# Minibinder design against a Bacteroidales deaminase-reductase domain

The starting design is a 70-residue minibinder that lays two helices against the target, a bacterial bifunctional deaminase-reductase C-terminal domain-containing protein from Bacteroidales. All structures and binding changes here come from computer prediction, and none is measured in the lab.

Target sequence: MSKIKAHVAISLDGYIAHTDGETNWIPGELAKEISEIHQTSEILLAGFNTYEAIFEQCAGSWPYKNTYVISHHDFSALANKNLQFLFCDQFEQISTLKKEAAGDISVIGGGNLITFLLNNGLLDELNLYIVPVLLGDGIRFLGKTYDVNVKSSKTEEYKGTTKICYILN

Starting design: QRIDVSNFEGMPLVYRQLVEVLIEQYNSASEGDRRRVAREAIETLRAVLEESRLDSESRARIQELIRRLE

Computed backbone of the complex, before any changes:
């Protein structure tokens, strides 16, 4: 069964972006590494807001491979060979994807999708990159979660950050 | 009846592309499929109005498109 993995840069005080969505505080080398992980992933998951932001940033040219966008409504009219949309029975459809995928699944974001995956026991690995900055305000990493237990963790220095790899399932 | 896609410039790219795809599907549908295709397009456009944070002008253009498809 394939694993679902997330890679998230986070500030010391728990933010993933400034209130306006800017991420210029993330070191360029780290941002490039996370982008390369997504570029080389055979399967990606993205929330609709994350898809929308990347699509706008890339002027309508989707830069990733087989991406499944999680939405609350049927936006499959936007689908193409690299983009599928999951809008109903999301737990069952993501579970089926894990069973059938040839490789591991990467999560681009955002916080609501990661929260859904955590709360449903679908996220297998969380890689946090703690950037040594304080933002003071911003967009929080997660929404409402229940107590989530971690099976194990490993901490290392990584490109000027503290990386913590949590194994969740 | 064909619908012109040019009226949707100026909204965010995702929604402009969505509207353009829906209009093209409607314009390309056979007469036997046109009512079904219109109904499916309307459902999608209503979802855009519910989920998006489009400005009032963009919302009004989508609402007018829904009226034309009905």
């Amino acid at each position: 069964m394939s694993k679902i993995k997330a890679h998230v840069a986070i500030s010391l005080d728990g933010y993933i972006a400034h209130t306006d969505g800017e991420t210029n505080w993330i070191p360029g080398e780290l941002a490039k590494e996370i982008s390369e992980i997504h570029q080389t992933s055979e399967i990606l998951l993205a929330g609709f807001n994350t898809y929308e932001a990347i699509f706008e940033q890339c002027a309508g040219s989707w830069p990733y491979k087989n991406t499944y966008v999680i939405s609350h409504h049927d936006f499959s009219a936007l689908a193409n060979k690299n983009l599928q949309f999951l809008f109903c029975d999301q737990f069952e459809q993501i579970s089926t994807l894990k069973k059938e995928a040839a490789g591991d699944i990467s999560v681009i974001g955002g916080g609501n999708l990661i929260t859904f995956l955590l709360n449903n026991g679908l996220l297998d690995e969380l890689n946090l990159y703690i950037v040594p900055v304080l933002l003071g305000d911003g967009i929080r990493f997660l929404g409402k979660t229940y107590d989530v237990n971690v099976k194990s963790s490993k901490t290392e220095e990584y490109k000027g950050t503290t990386k913590i790899c949590y194994i969740l399932n | 009846q064909r619908i012109d896609v040019s009226n949707f410039e100026g909204m965010p790219l995702v929604y402009r592309q969505l509207v353009e795809v829906l209009i093209e599907q409607y314009n390309s549908a056979s007469e036997g499929d046109r009512r079904r295709v219109a109904r499916e397009a309307i459902e999608t456009l209503r979802a855009v109005l519910e989920e998006s944070r489009l400005d009032s002008e963009s919302r009004a253009r989508i609402q007018e498109l829904i009226r034309r498809l009905e």

On the binder's first helix, Leu13, Val14, Tyr15, Gln17, Leu18 and Val21 cover a largely helical target surface formed by Phe48, Tyr51, Glu52, Phe55, Glu56, Ala59, Phe75, Ala77 and Leu78. On its second helix, Ala47, Glu50 and Glu51 meet the target loop carrying His73 and Phe75. Each trial modifies the working design, meaning the best design so far.

Trial 1. When lysine in place of Val14 is modeled, the complex is greatly destabilized. The binder's valine sits against target Tyr51, Glu52 and Phe55, whereas the variant has no reliable placement. A charged side chain probably suits this partly aromatic site poorly.

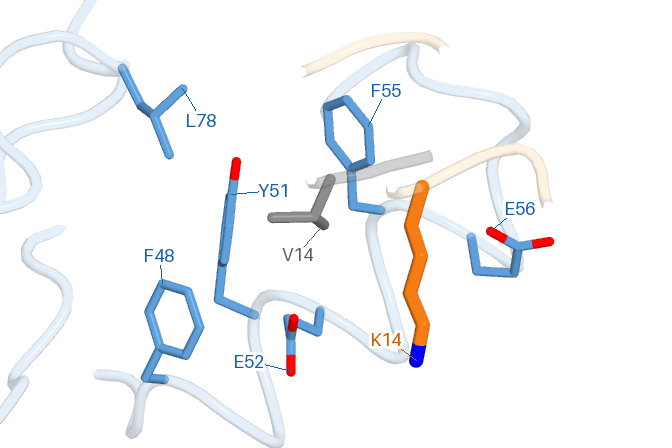
Lysine in place of Val14 near target Tyr51, Glu52 and Phe55, with the old side chain gray, the new one orange and target residues blue. Here and below, any dashes link polar atoms that lie close in one sampled model; the text follows the consensus of the predictions, so the two can differ.

Trial 2. Introducing tyrosine in place of Val14 and leucine in place of Glu50 is predicted to lower binding sharply. The tyrosine reaches target Phe48 and Leu78 but leaves Glu52, and binder Gln17 loses target Leu78, suggesting crowding. The leucine cannot keep the glutamate's hydrogen bond to target His73. Either substitution could be responsible.

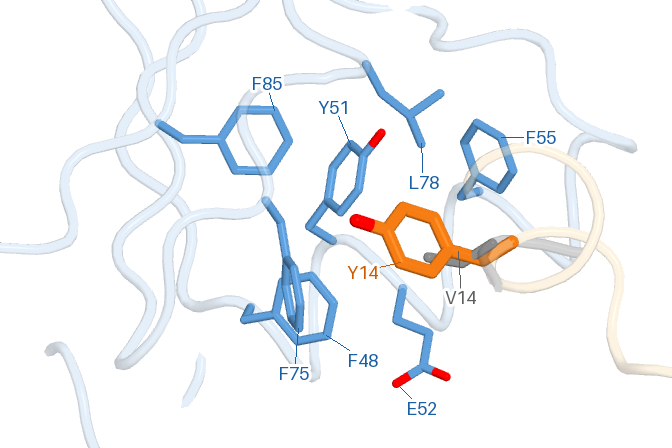
Tyrosine in place of Val14 among target Phe48, Tyr51, Phe55 and Leu78.

Trial 3. One would expect a variant with alanine in place of Pro12 and phenylalanine in place of Tyr15 to bind more weakly than the working design. Binder position 12 only grazes target Glu56 either way, while position 15 keeps target Glu52 and loses Phe48. Removing proline may also loosen the loop before the first helix.

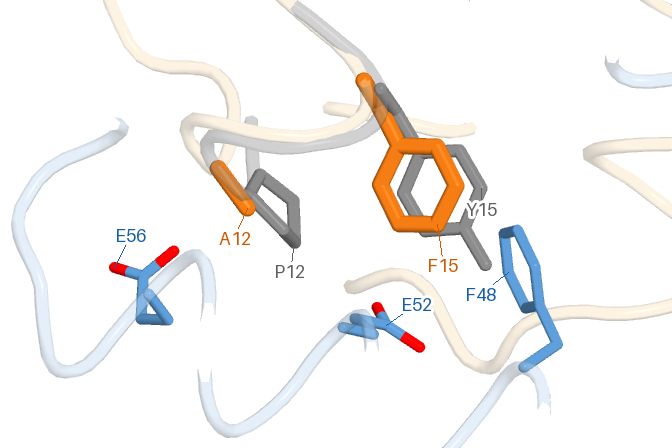
Phenylalanine in place of Tyr15 and alanine in place of Pro12, with target Phe48, Glu52 and Glu56.

Trial 4. The thing to know about aspartate in place of Glu50 is that it leaves the predicted interaction about the same. The shorter acid gives up the hydrogen bond to target His73, so that bond appears dispensable. The working design keeps its glutamate.

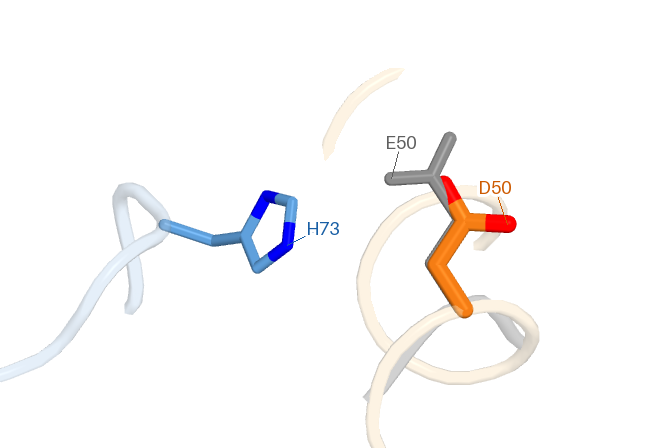
Aspartate in place of Glu50 beside target His73.

Trial 5. With tryptophan in place of Tyr15 and phenylalanine in place of Gln25, predicted affinity stays roughly where it was. The tryptophan keeps target Phe48, adds Phe75 and hydrogen-bonds to Glu52, while binder position 25 remains at the fringe of target Ala77. The extra contact brings no evident benefit, and neither substitution is kept.

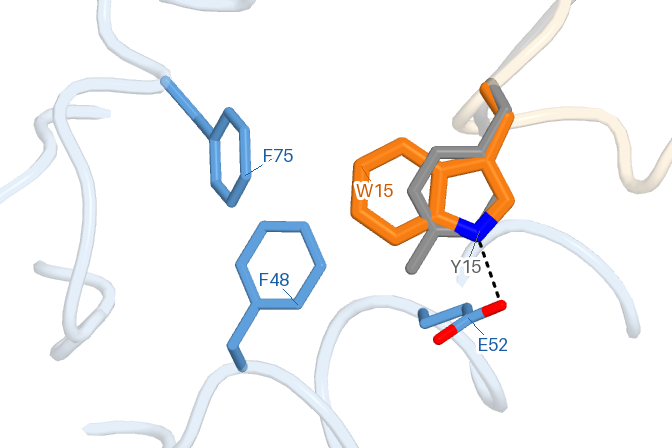
Tryptophan in place of Tyr15 with target Phe48, Glu52 and Phe75.

Trial 6. Once tyrosine is put in place of Val14, valine in place of Leu18 and histidine in place of Glu50, the modeled interaction is severely undermined. No dependable binding arrangement emerges, so new contacts cannot be read. Enlarging one central hydrophobic residue while shrinking another may spoil the first helix's fit.

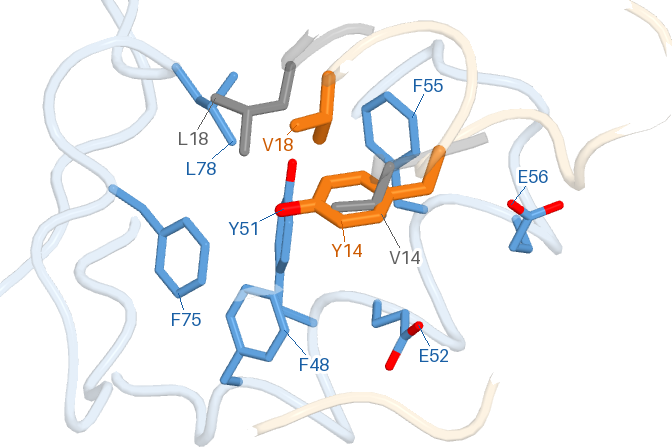
Tyrosine in place of Val14 and valine in place of Leu18, with target Tyr51, Phe55, Phe75 and Leu78.

Trial 7. When alanine in place of Val48 is modeled, the complex is stabilized. The binder's valine only brushes target Phe75, yet the smaller alanine rests against it. Removing bulk probably lets the second helix settle closer to the ring. Ala48 joins the working design.

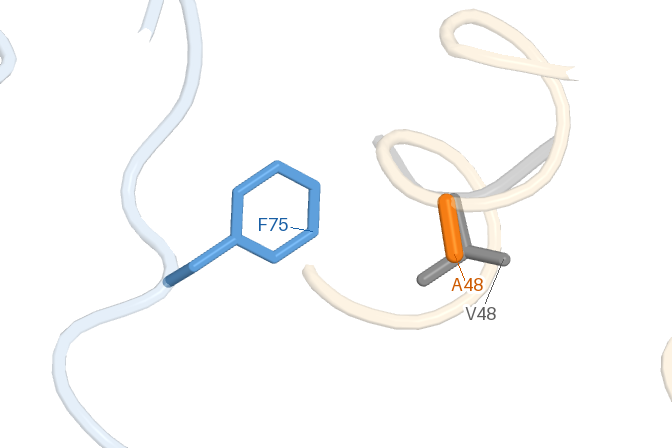
Alanine in place of Val48 beside target Phe75.

Trial 8. Introducing arginine in place of Leu13 and lysine in place of Arg53 is predicted to leave binding essentially intact. Arginine keeps leucine's contacts with target Phe55, Glu56 and Ala59, presumably through its long hydrocarbon stem, and the backbone hydrogen bond to Glu56 persists. Binder position 53 loses only glancing contacts. Neither substitution is adopted.

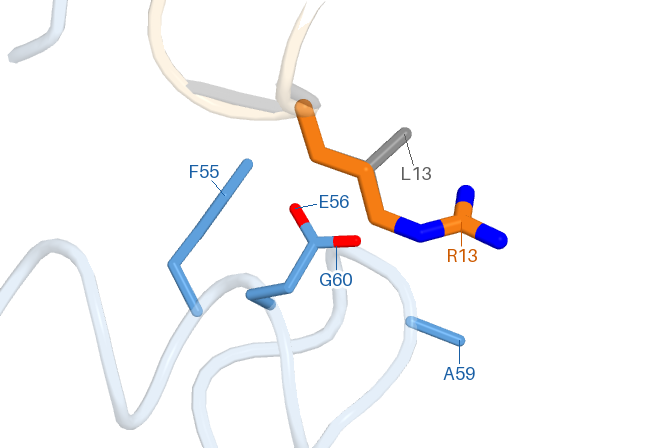
Arginine in place of Leu13 with target Phe55, Glu56 and Ala59.

Trial 9. One would expect a variant with arginine in place of Gln17, isoleucine in place of Val21 and glycine in place of Ala47 to bind more tightly. Arginine retains target Phe55 and Leu78, and the larger isoleucine adds Leu78 to its contact with Ala77. Glycine largely withdraws from target His73 and Phe75, while binder Tyr15 meets target Phe48, as at the start. Fuller hydrophobic coverage may help, though no substitution is tested alone. All three are carried forward.

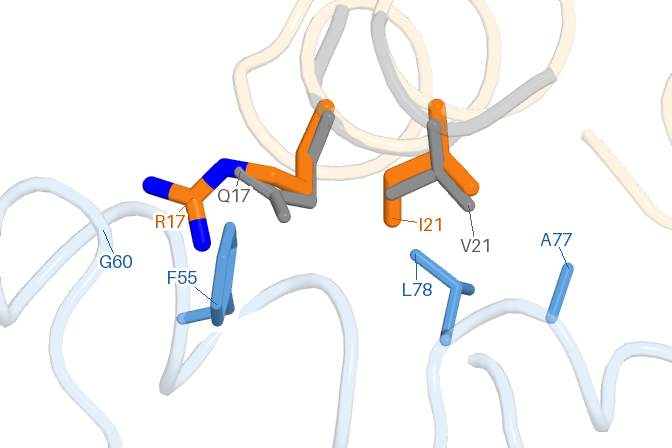
Arginine in place of Gln17 and isoleucine in place of Val21, with target Phe55, Ala77 and Leu78.

Trial 10. The thing to know about arginine in place of Thr44 and threonine in place of Glu51 is that together they weaken the predicted interaction. Arginine trades contact with target Phe75 for a salt bridge to Asp74. Binder Glu51 lies along target Phe48, His72, His73 and Phe75 and hydrogen-bonds to the His72 backbone; threonine, probably too short, loses nearly all of this.

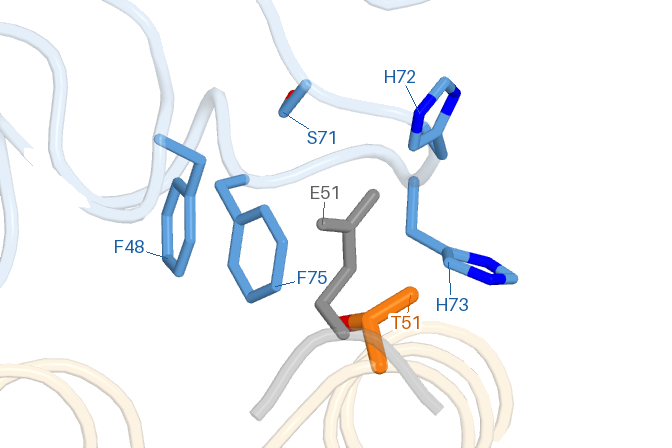
Threonine in place of Glu51 with target Phe48, His72, His73 and Phe75.

Trial 11. With glutamate in place of both Leu13 and Arg17, and lysine in place of Glu51, predicted affinity falls steeply. Binder Glu13 loses target Ala59, and binder Glu17 loses target Phe55. Lysine keeps target Phe48 and Phe75 but leaves both histidines and cannot accept the backbone hydrogen bond. Repulsion between the new acids and target Glu56 may add to the cost.

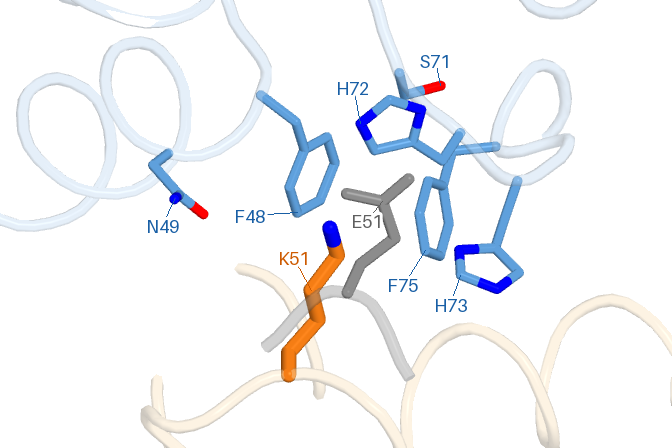
Lysine in place of Glu51 with target Phe48, His72, His73 and Phe75.

Trial 12. Once arginine is put in place of Pro12 and tyrosine in place of Leu18, the modeled interaction is badly undermined. The arginine stays peripheral, and the tyrosine keeps target Phe75 and Leu78. However, binder Leu13 no longer lies against target Phe55 and Glu56, and binder Tyr15 leaves target Phe48. The bulky ring may be displacing the helix.

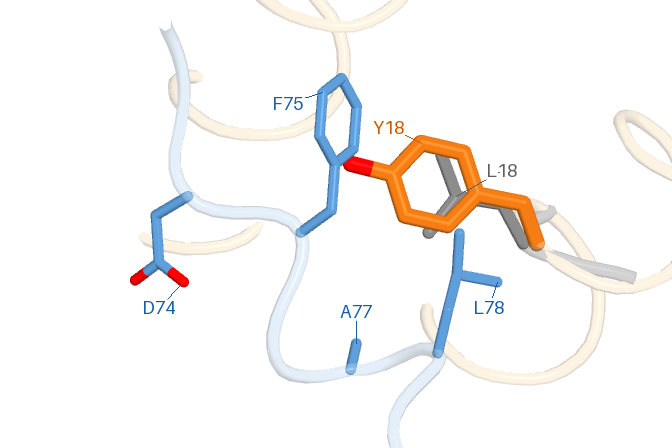
Tyrosine in place of Leu18 with target Phe75, Ala77 and Leu78.

Trial 13. When serine in place of Pro12 and leucine in place of Arg17 are modeled, the complex is destabilized. Serine skims target Glu52 and Glu56 as proline does, and leucine meets target Phe55 and Leu78 as arginine does. The contacts do not explain the result.

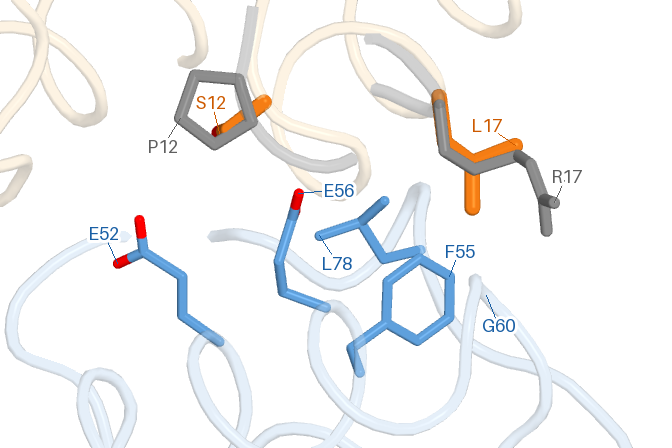
Leucine in place of Arg17 and serine in place of Pro12, with target Glu52, Phe55, Glu56 and Leu78.

Trial 14. Introducing tyrosine in place of Arg17, methionine in place of Ile21 and leucine in place of Glu50 is predicted to lower binding greatly. Binder positions 17 and 21 both lose target Leu78, and methionine hardly reaches Ala77. Leucine touches target His73 without hydrogen bonding. Since that bond seems dispensable in trial 4, uncovering Leu78 is a plausible cause.

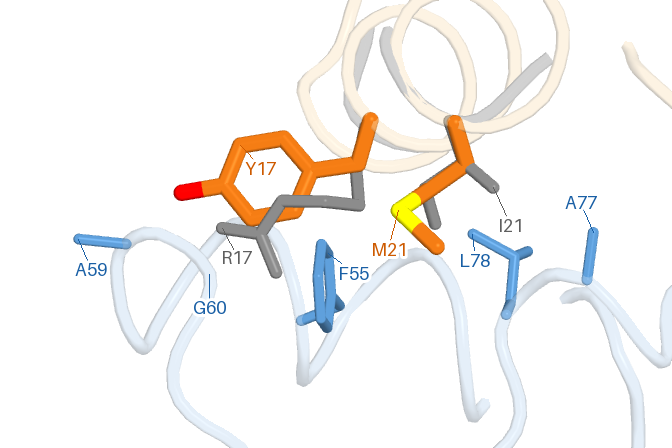
Tyrosine in place of Arg17 and methionine in place of Ile21, with target Phe55, Ala77 and Leu78.

Trial 15. One would expect a variant with glutamine in place of Leu13, phenylalanine in place of Leu18 and methionine in place of Leu22 to bind far more weakly. Glutamine keeps leucine's contacts and adds target Gly60, while methionine makes no lasting contact. Phenylalanine shifts from target Phe75 to Ala77, apparently crowding its neighbors: binder Arg17 loses target Leu78, and binder Ile21 loses target Ala77.

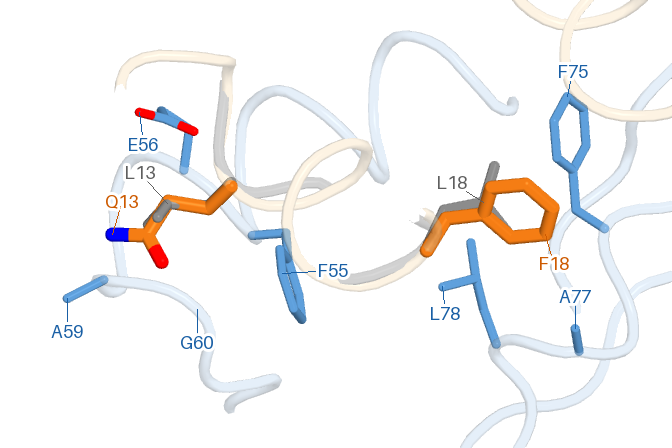
Glutamine in place of Leu13 and phenylalanine in place of Leu18, with target Phe55, Glu56, Phe75 and Leu78.

Trial 16. The thing to know about valine in place of Thr44 and glutamine in place of Glu50 is that the pair weakens the predicted interaction. Glutamine preserves the hydrogen bond to target His73, but valine has only marginal contact with target Phe75, which threonine sits against. That loss or the missing negative charge could matter.

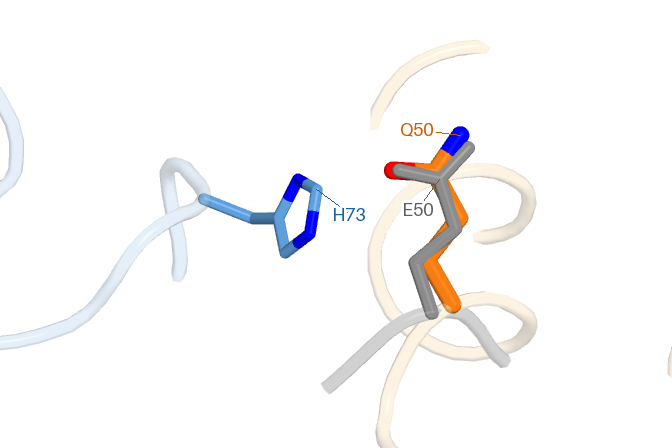
Glutamine in place of Glu50 beside target His73.

Trial 17. With tyrosine in place of Leu18, glutamine in place of Glu51 and histidine in place of Arg53, predicted affinity falls sharply. Glutamine retains the glutamate's contacts, and histidine stays peripheral. Tyrosine swings from target Phe75 toward Tyr51 and Glu52, hydrogen-bonding to the latter. Binder Leu13 and Tyr15 lose the same contacts as in trial 12, which casts suspicion on the shared tyrosine.

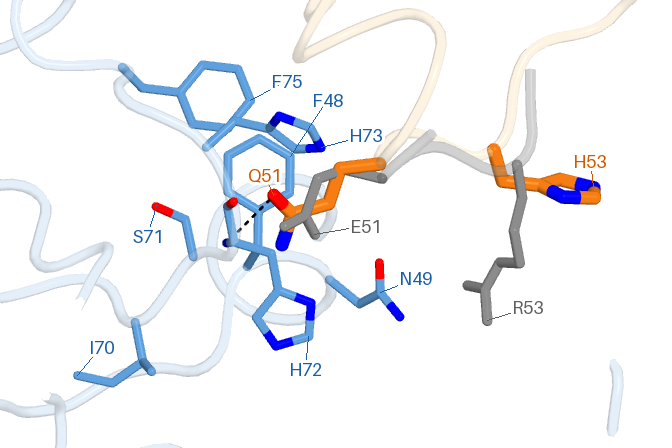
Glutamine in place of Glu51 and histidine in place of Arg53, with target Phe48, Asn49, His72 and His73.

Trial 18. Once alanine is put in place of Leu18 and glutamine in place of Glu50, the modeled interaction is strongly undermined. Alanine keeps target Leu78 but loses Phe75, and glutamine leaves target His73. Binder Val14 and Tyr15 now touch target Phe75, while binder Leu13 loses its backbone hydrogen bond to target Glu56. The helix seems to slide to fill the gap.

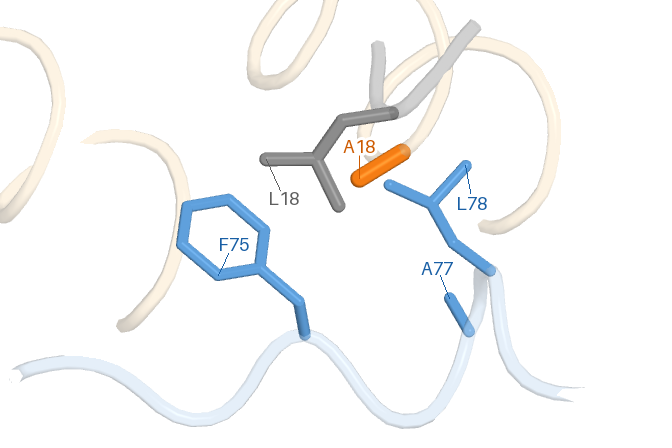
Alanine in place of Leu18 with target Phe75, Ala77 and Leu78.

Trial 19. When valine in place of Tyr15 and lysine in place of Glu40 are modeled, the complex is stabilized. Valine gives up target Phe48 and the hydrogen bond to Glu52, and binder position 40 makes no steady contact either way. Binder Ser52 now hydrogen-bonds to target Glu52 and binder Arg53 meets target Asn49, although binder Arg17 loses target Phe55 and binder Ala48 loses target Phe75. Removing the ring may let the binder's loop approach, but the lysine could also contribute. Both substitutions are kept.

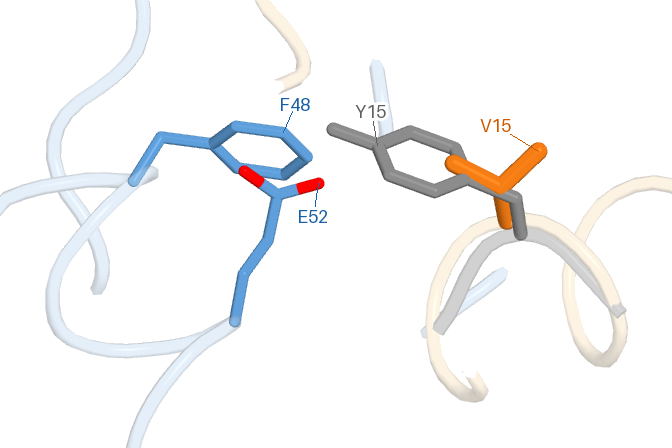
Valine in place of Tyr15 with target Phe48 and Glu52.

The best design overall carries Val15, Arg17, Ile21, Lys40, Gly47 and Ala48. It is predicted to bind far better than the starting design, with a confidently modeled interface.

Final design: QRIDVSNFEGMPLVVRRLVEILIEQYNSASEGDRRRVARKAIETLRGALEESRLDSESRARIQELIRRLE

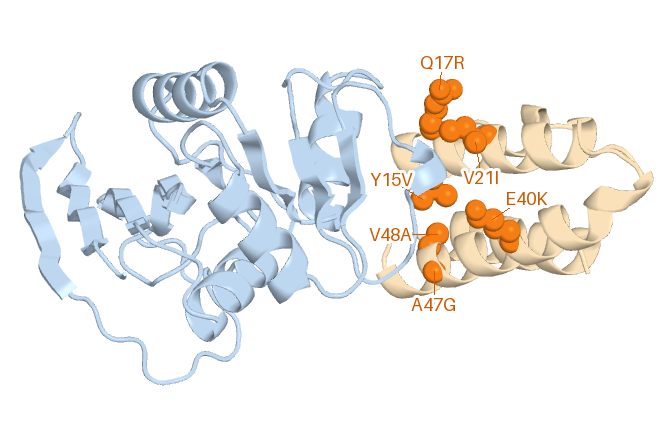
The whole final complex, with the target pale blue, the binder pale orange and side chains that differ from the start as orange spheres.

The predictions favor a first helix that covers target Phe55, Phe75 and Leu78 with closely fitted aliphatic side chains: valine at binder position 14, leucine at 18 and isoleucine at 21. Position 13 accommodates leucine or arginine, with a backbone hydrogen bond to target Glu56. Arginine at 17 and proline at 12 are worth retaining, although the evidence comes from combined substitutions, and position 15 needs no aromatic ring.

On the second helix, the predictions favor small residues at 47 and 48, threonine at 44 against target Phe75, and glutamate at 51, long enough to hydrogen-bond to the target's His72 and His73 backbone. Either acid serves at 50. They disfavor lysine at 14 and, in the combinations tried, aromatic rings at 14, 17 or 18, smaller residues at 18, and acids at 13 and 17. A new hydrogen bond or salt bridge does not appear to make up for a disturbed hydrophobic fit.